Side-chain replacements in a minibinder against a streptococcal HicB antitoxin

The target is a HicB family antitoxin from a type II toxin-antitoxin system of Streptococcus.

Target sequence, possibly a single domain of the protein: MVSVEKVYYPAYVIQDSEGGYKAYLPDFGNDCIASSNNLQETVKGAREALHTCIFKHAQQGNKLPKPYTGTPLTTGLLVEIDVWLEPIIDRANMQAVNKNTTAPRWLIRLAEEKGINFSEVLQAALKQELGITNYIPRAIFDDEDSKGE

Starting binder sequence: SPFAGLSKAERNRAVDAVADLLEDFQFANRIQVVIMVEEYGNSSTITVFMRDIPGVDDLIDEIKKHGDVEARRRGGRITIWVFI

This is the structural model for those sequences.
Amino acid sequence: MVSVEKVYYPAYVIQDSEGGYKAYLPDFGNDCIASSNNLQETVKGAREALHTCIFKHAQQGNKLPKPYTGTPLTTGLLVEIDVWLEPIIDRANMQAVNKNTTAPRWLIRLAEEKGINFSEVLQAALKQELGITNYIPRAIFDDEDSKGE
Amino acid sequence: SPFAGLSKAERNRAVDAVADLLEDFQFANRIQVVIMVEEYGNSSTITVFMRDIPGVDDLIDEIKKHGDVEARRRGGRITIWVFI
């Protein structure tokens, strides 16, 4: 049986006195929020914010926080927000990032004369140093999910 | 269903009313209420998870004013589905 990749992150939804809503996603910090004048749109916005925050974490090479399961952090309603992790992580892992580096001028000139693709060489060298041939990160979260305690 | 044919605005108000009932119940009883909110076509489903405590049946009666309700009890907990 293939493991289900659908994951639920908590959002705390707080109403203001004017009937508006704000959703806070405790696992991702203050910039992962949504607000609207009704619950349906606030939850939809929270899902979109969660999607963006997950993409940002994966793009930066950061492990995702485990969904918060502790005591209530606020008085608002706890809304479980569902997300499919694998498509987001896959898209983020395909996106190249820039890294600034330097090398002696003579080496750069020689590489350029031979038409060497610096990005491809860098990636190959990094994989070799890391021992990566078919590396697929097995732990998406900071801690092992199988502990069950 | 007496709730068939609601406009989007009417559904949003019904969902908000249920959220108000749940938040008030959570506060009054010092429990945590967890929900999932799903939208499909012209309907909304709120799934509610909480401890099965005194007053839940009265809460369900109030929620029934806004949508069709199913509930299941197991192991001191209750799951409530609200269809709007």
């Amino acid at each position: 049986m293939v493991s289900v990749e659908k994951v639920y992150y908590p959002a705390y939804v707080i109403q203001d006195s004017e009937g508006g809503y704000k959703a806070y996603l405790p696992d991702f910090g203050n910039d992962c929020i949504a607000s609207s004048n009704n619950l349906q749109e606030t939850v939809k916005g929270a899902r979109e914010a969660l999607h963006t925050c997950i993409f940002k974490h994966a793009q930066q090479g950061n492990k995702l926080p485990k969904p918060y399961t502790g005591t209530p952090l606020t008085t608002g309603l706890l809304v479980e927000i569902d997300v499919w992790l694998e498509p987001i992580i896959d898209r983020a892992n395909m996106q190249a990032v820039n890294k600034n580096t330097t090398a002696p001028r003579w080496l750069i000139r020689l590489a350029e004369e031979k038409g060497i693709n610096f990005s491809e060489v860098l990636q190959a060298a990094l994989k070799q140093e890391l021992g990566i041939t078919n590396y697929i990160p097995r732990a998406i979260f900071d801690d092992e999910d199988s502990k069950g305690e | 269903s007496p709730f068939a044919g609601l406009s989007k605005a009417e559904r949003n108000r019904a969902v908000d009313a249920v959220a108000d009932l749940l938040e008030d119940f959570q506060f009054a009883n010092r429990i945590q209420v967890v929900i999932m909110v799903e939208e499909y076509g012209n309907s909304s489903t709120i799934t509610v998870f909480m401890r099965d405590i005194p007053g839940v049946d009265d809460l369900i009666d109030e929620i029934k004013k806004h949508g069709d309700v199913e509930a299941r009890r197991r192991g001191g907990r209750i799951t409530i589905w609200v269809f709007i």

All structures and outcomes described here are computational predictions of the interface, and none has been measured.

The first design applies I35N/S44L to the starting binder, which serves as the initial working design. Binder I35, in the first strand, forms backbone hydrogen bonds with target L78 and E80 and rests against target V79. Binder S44, in the second strand, hydrogen-bonds to target Q40. The prediction for I35N/S44L is a large setback. No reliable arrangement of the complex emerges, so new contacts cannot be assigned. Asparagine may be too polar for the surface at target V79, and leucine cannot supply the serine's hydrogen bond, but either could be responsible.

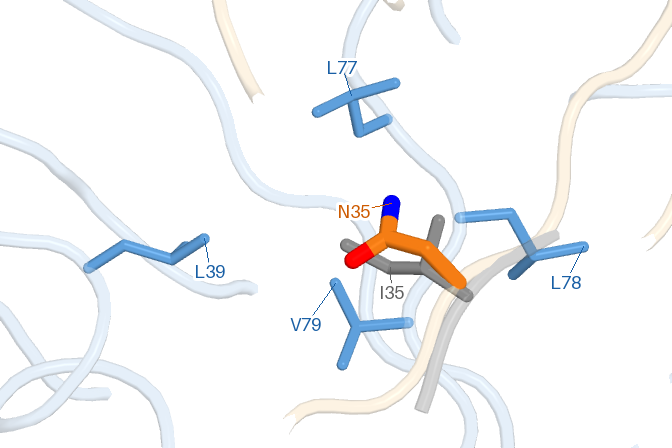
I35N is overlaid on the earlier pose near target L39, L77, L78 and V79, with the old side chain gray, the new one orange and target residues blue. These views use one predicted model apiece and draw its polar contacts as dashes; only those that persist from model to model count as bonds in the text.

D16L/E23S alters the binder's first helix. Binder D16 hydrogen-bonds to target Y21 and the backbone of target L39, and lies against target Y21 and N38, while binder E23 touches target L77. Versus the working design, D16L/E23S is predicted to bind far worse, and its placement is uncertain. Leucine cannot reproduce the hydrogen bonds of a carboxylate, and serine may be too short to reach target L77, although these effects are not separated.

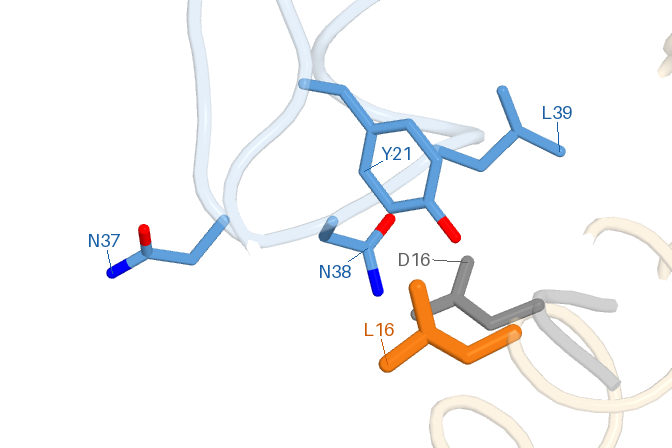
D16L is shown with target Y21, N37, N38 and L39.

V15Q/D20T changes the same helix, where binder V15 sits against target L39 and Q40 and binder D20 only grazes target Q15 and Y21. With the working design as reference, the computed result is far worse. The model offers no dependable complex, leaving it unclear whether the added polarity at position 15 or the lost charge at position 20 matters more.

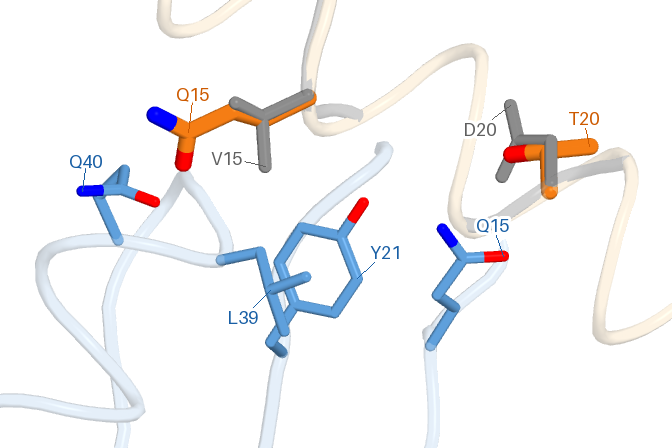
V15Q/D20T is overlaid on the earlier pose beside target Q15, Y21, L39 and Q40.

The next design takes V15Q alone, replacing the valine next to target L39 and Q40. Predicted binding deteriorates sharply relative to the working design, again without a well-defined pose. V15Q is thus sufficient for a large loss, and the effect of D20T remains unknown. A long, polar side chain probably suits the contact with target L39 less well than a compact hydrophobic one.

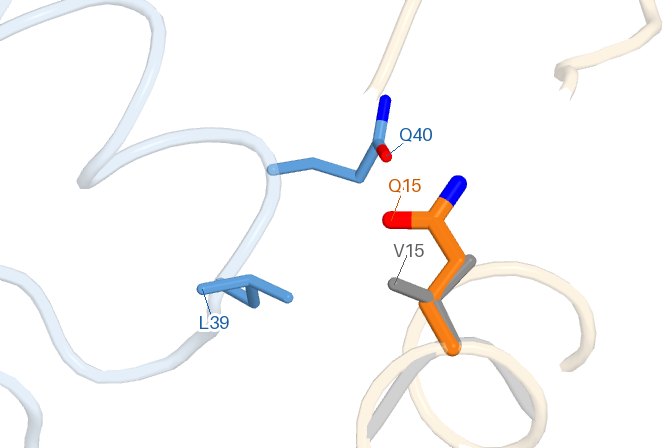
V15Q is superimposed on the earlier pose with target L39 and Q40.

V15S puts a small hydroxyl-bearing residue at the same contact with target L39 and Q40. Following this replacement, the target is expected to be bound far less well than by the working design. The binder cannot be placed with confidence. Since both a shorter and a longer polar residue fare badly, the loss of nonpolar surface is a likelier common cause than crowding.

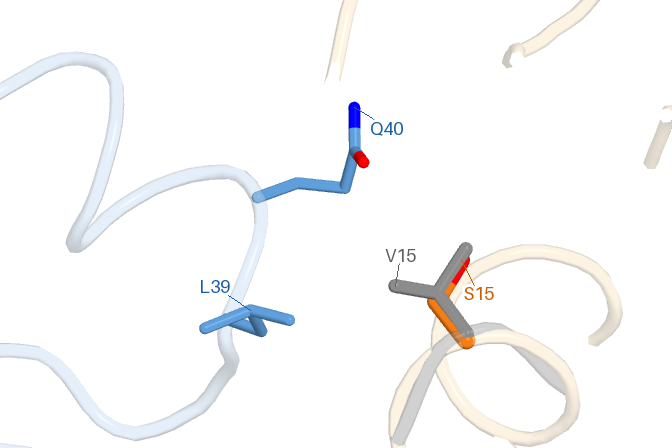
V15S is superimposed on the earlier pose with target L39 and Q40.

Q32L/M36I replaces binder Q32, a loop residue touching target P72 and L78, and binder M36, a first-strand residue lying against target Y8 and E80. The variant is dropped, with much weaker predicted binding and no trustworthy geometry. Branched isoleucine may lack the reach and flexibility of methionine, but the removal of the loop's amide could also be the cause.

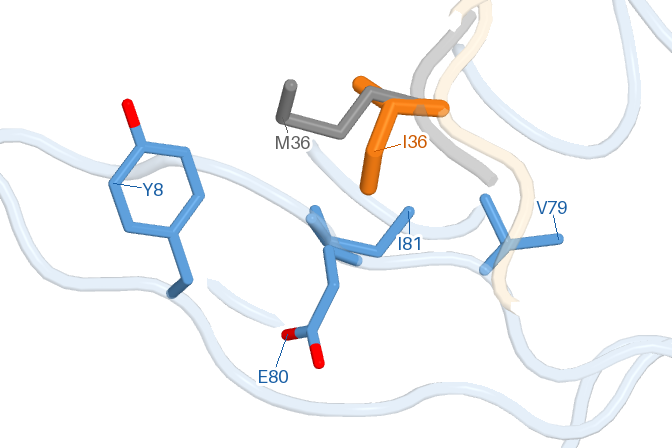
M36I is overlaid on the earlier pose near target Y8, V79, E80 and I81.

L22Y enlarges a residue of the binder's first helix that makes only marginal contact with target L77. In summary, L22Y is a large predicted setback. No credible pose is obtained, and the slight original contact does not explain the loss. One possibility is that tyrosine disturbs the binder's own packing.

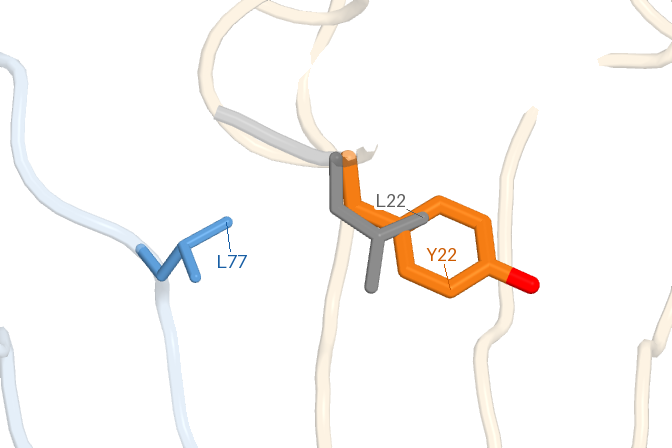
L22Y is drawn on the earlier pose beside target L77.

I35Y introduces an aromatic ring where the binder's strand pairs with the backbone of target L78 and E80 and its isoleucine meets target V79. Compared with the working design, I35Y is modelled as binding far worse, and its contacts are unresolved. Tyrosine retains the backbone groups needed for pairing, so the likely difficulty is a side chain too bulky to let the strands align.

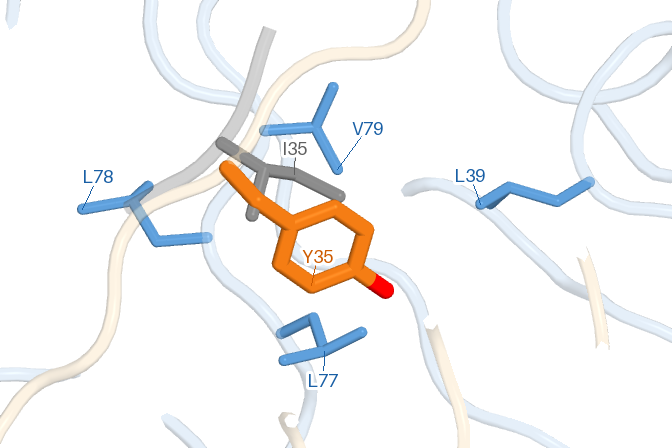
I35Y is drawn on the earlier pose among target L39, L77, L78 and V79.

Q26E/S44D adds negative charge at two polar contacts. Binder Q26, in the first helix, hydrogen-bonds to the backbone of target loop residues T75 and G76, and binder S44 bonds to target Q40. Set against the working design, the pair is computed to be far worse, with no settled binding mode. Carboxylates normally cannot donate hydrogen bonds, which would matter if either original side chain acts as a donor.

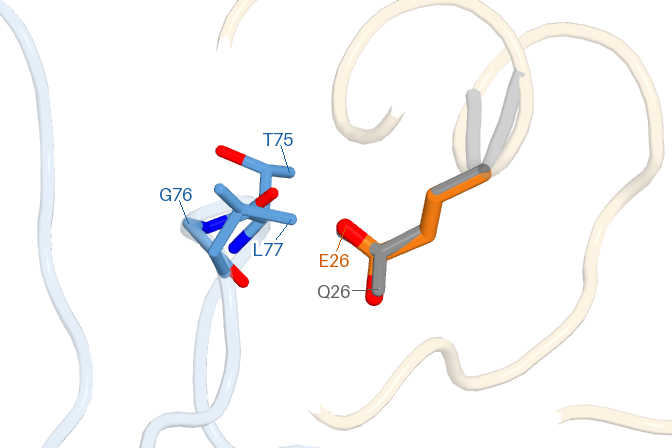
Q26E is overlaid on the earlier pose near target T75, G76 and L77.

D20E/E39K concerns the margins of the interface. Binder D20 lightly touches target Q15 and Y21, and binder E39, in the first strand, brushes target Q40. Modelled binding falls well below that of the working design. The complex is too uncertain to interpret, and the faint original contacts do not reveal whether the longer acid or the charge reversal is responsible.

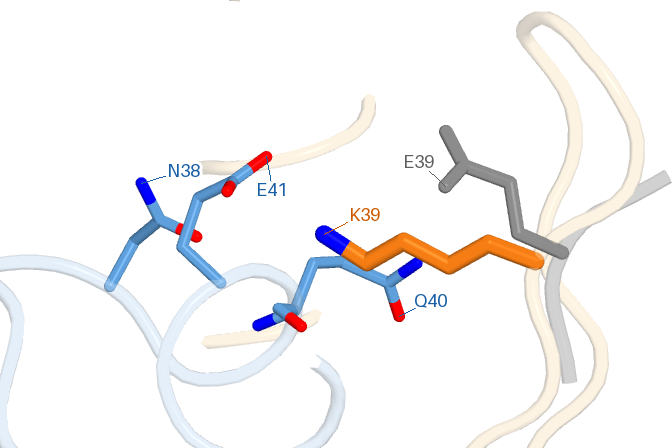
E39K is superimposed on the earlier pose with target N38, Q40 and E41.

E23Q/S44T neutralizes binder E23, which lies against target L77, and adds a methyl group to binder S44, the hydrogen-bond partner of target Q40. Following these replacements, the target is expected to be bound far better than by the working design. Binder Q23 keeps the contact with target L77 and gains a hydrogen bond to target Q15. Binder T44 preserves the bond to target Q40 and now also packs against that residue. Each replacement adds an interaction while retaining the old one, which plausibly explains the gain, though neither can be credited alone. E23Q/S44T becomes the working design.

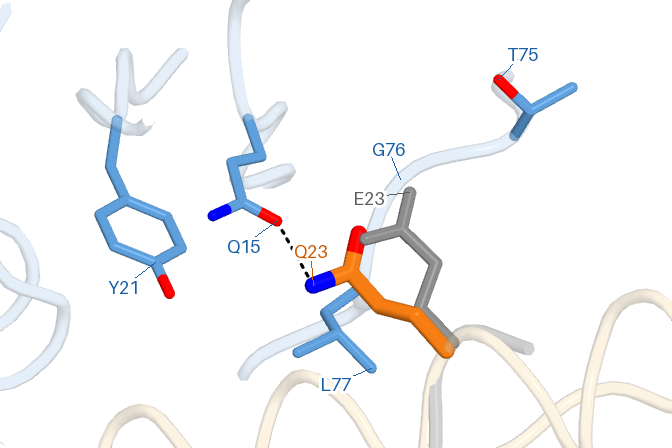
E23Q is shown with target Q15, Y21, T75, G76 and L77.

On this background, V15F/T44S enlarges binder V15, which touches target L39, and restores serine in place of binder T44, which bonds to and packs against target Q40. The variant is predicted to bind worse and is set aside. Binder F15 contacts target Q40 instead of L39, while binder S44 keeps its hydrogen bond but loses the packing. Either lost contact could account for the decline, so the value of the threonine is not isolated.

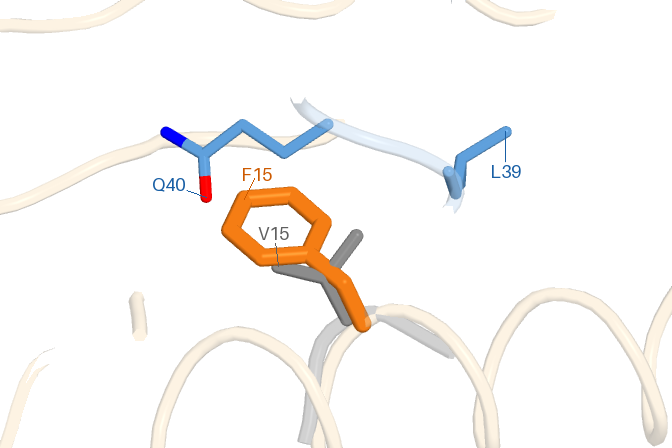
V15F is shown beside target L39 and Q40.

Q26H substitutes an imidazole ring for the binder amide that hydrogen-bonds to the backbone of target T75 and G76. The predicted outcome for Q26H is a setback. Binder H26 rests on target G76 without those bonds. Elsewhere, binder D20 gains a hydrogen bond to target Q15 and binder V33 meets target L77, but binder Q23 and Q32 lose their packing against target L77 and L78, respectively. Binder K8 also approaches the like-charged target K44. The missing bonds to the loop are a likely cause, although these wider shifts may contribute.

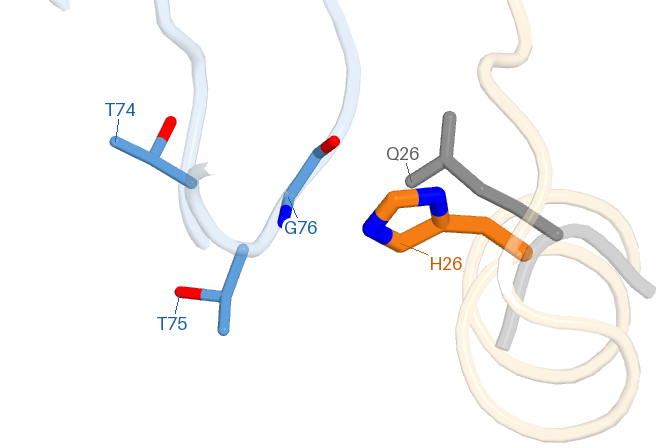
Q26H is shown with target T74, T75 and G76.

D16M/I35Y changes both the helix and the strand. Binder D16 lies against target Y21 and N38 and bonds to the backbone of target L39, while binder I35 pairs with target L78 and E80 and touches target V79. Versus the working design, the combination is predicted to bind far worse, and no reliable pose results. I35Y alone was already very unfavorable in the starting binder, so this says little about D16M beyond its failure to compensate.

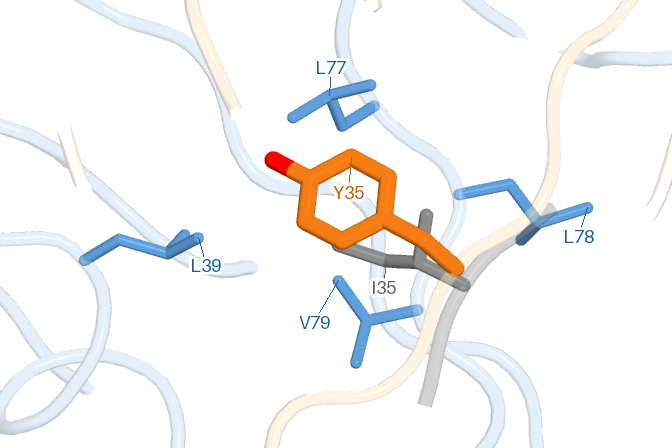
I35Y is overlaid on the earlier pose near target L39, L77, L78 and V79.

I35K/V37A places a charge at the binder's strand-pairing position beside target V79 and shortens binder V37, which contacts V43 in a target helix. Relative to the working design, the computed outcome is far worse, with the binder's position undetermined. Burying lysine against a nonpolar surface is probably costly, and alanine may leave a gap at target V43, but their shares of the loss are unknown.

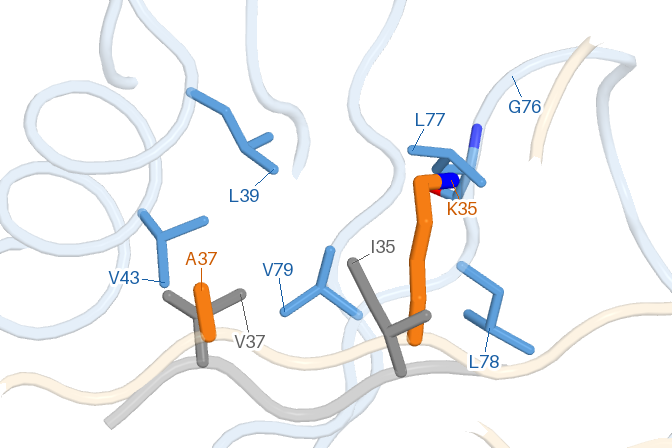
I35K/V37A is drawn on the earlier pose with target L39, V43, L77, L78 and V79.

D20N/I35R neutralizes binder D20, at the fringe of target Q15 and Y21, and replaces the isoleucine beside target V79 with arginine. Predicted binding deteriorates greatly from that of the working design, and the new contacts cannot be established. D20N is not tested alone, but every design with asparagine, tyrosine, lysine or arginine at binder position 35 fares badly. This pattern suggests a need for a medium-sized aliphatic side chain.

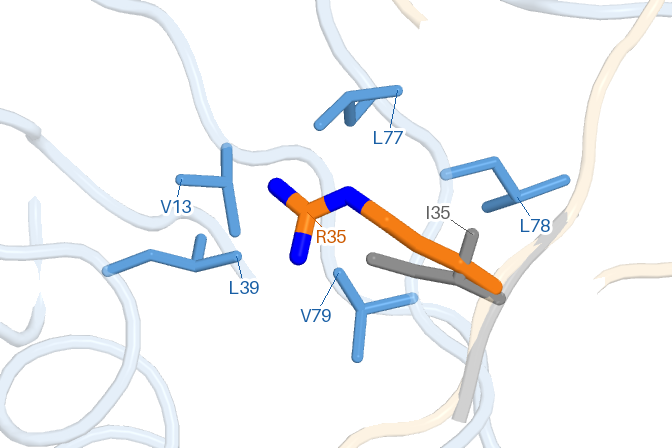
I35R is superimposed on the earlier pose among target V13, L39, L77, L78 and V79.

Q26Y puts tyrosine in place of the binder glutamine that bonds to the backbone of target T75 and G76. After this replacement, the target is expected to be held far more weakly than by the working design. Binder Y26 lies across target T75, G76 and L77 but makes no hydrogen bond to them. Binder A19 gains contact with target Y21, binder D20 bonds to target Q15, and binder K8 again nears target K44. As with histidine, packing by a ring appears to be a poor substitute for the amide's bonds to the loop.

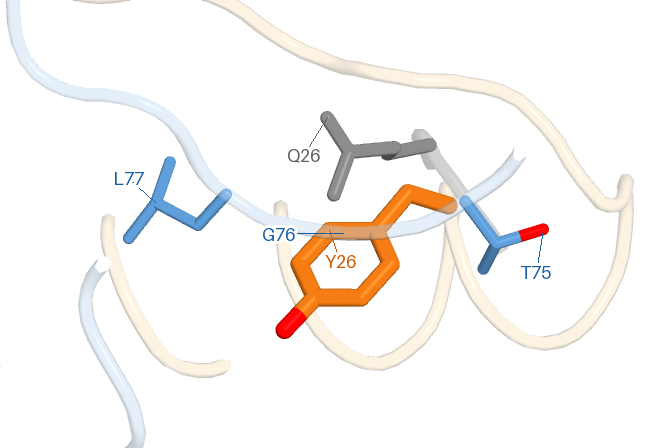
Q26Y is shown beside target T75, G76 and L77.

M36R replaces the binder's first-strand methionine, which in the working design touches target Y8. The variant is kept, as it is predicted to bind the target better. Binder R36 retains the contact with target Y8, packs against target E80 and forms a salt bridge with it. Arginine probably suits this site because its long aliphatic stem stands in for methionine while its positive tip complements the acid. The working design now carries M36R along with E23Q/S44T.

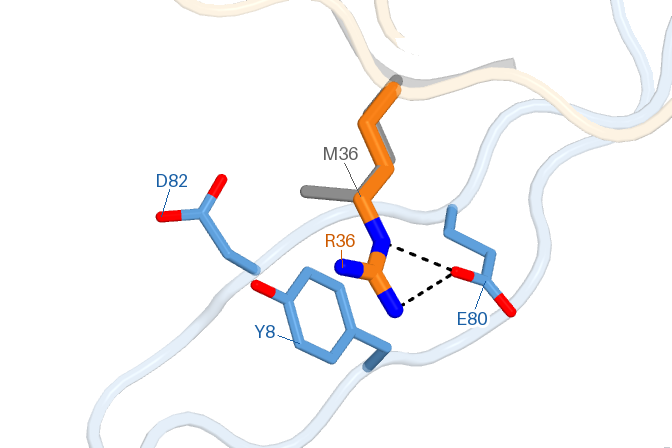
M36R is shown with target Y8, E80 and D82.

N12D/E38Q adds a negative charge to the binder's first helix and removes one from its first strand. Binder N12 touches target N38, and binder E38 forms a salt bridge with target K6 while lying near the like-charged target D82. Overall, N12D/E38Q is a roughly neutral change in predicted binding and is not carried forward. Binder D12 still touches target N38, and binder Q38 gives up the salt bridge but hydrogen-bonds to target D82. The lost attraction may be offset by the new bond and the relief of repulsion, although N12D could also affect the balance.

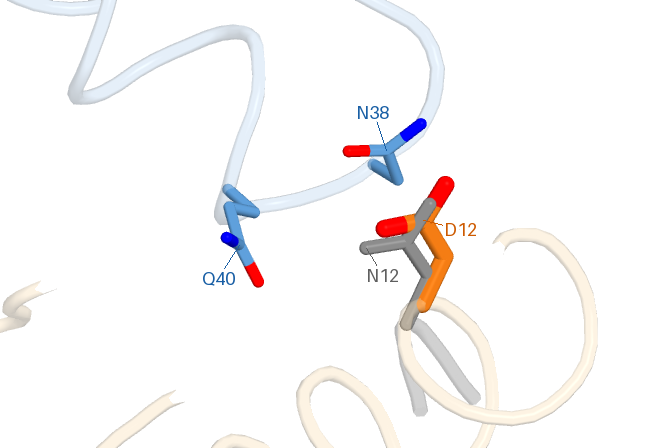
N12D is shown beside target N38 and Q40.

The best design overall is E23Q/M36R/S44T, which has a confidently modelled interface and is predicted to bind far better than the starting binder.

Final binder sequence: SPFAGLSKAERNRAVDAVADLLQDFQFANRIQVVIRVEEYGNSTTITVFMRDIPGVDDLIDEIKKHGDVEARRRGGRITIWVFI

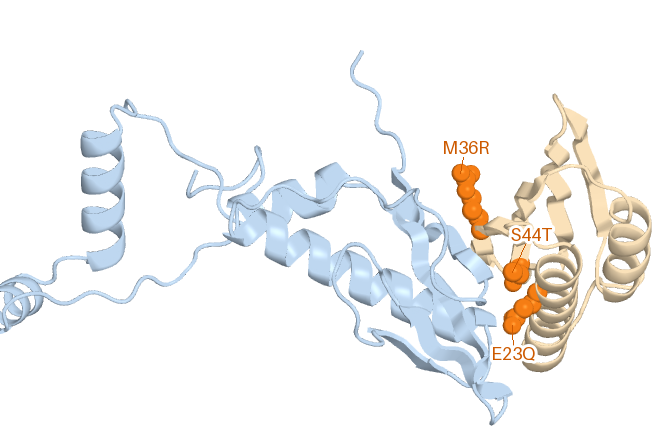
The whole final complex is shown with the target pale blue, the binder pale orange and the side chains changed by E23Q/M36R/S44T as orange spheres.

The predictions favor a binder that pairs a strand with the backbone of target L78 and E80 and supports it with compact hydrophobic side chains. Binder I35 meets target V79, binder V15 meets target L39, and binder V37 meets target V43. Single replacements argue against tyrosine at position 35 and polar residues at position 15. The evidence against polar or charged residues at 35, phenylalanine at 15 and alanine at 37 comes only from paired replacements.

Around this core, the predictions favor polar side chains matched to their partners. Binder position 26 does best with glutamine, which bonds to the target loop backbone at G76, and position 36 benefits from arginine, which spans target Y8 and E80. Binder Q23 and T44 are favored as a pair, lying against target L77 and Q40, respectively, although the bond from binder Q23 to target Q15 is not evident in the final model. Binder D16 keeps its bond to the backbone of target L39 and seems worth preserving, though it is never replaced alone. Binder positions 12 and 38 tolerate a joint exchange between amide and acid. Aromatic rings at binder position 26 and tyrosine at position 22 are best avoided, the latter showing that a residue with little target contact is not necessarily free to change.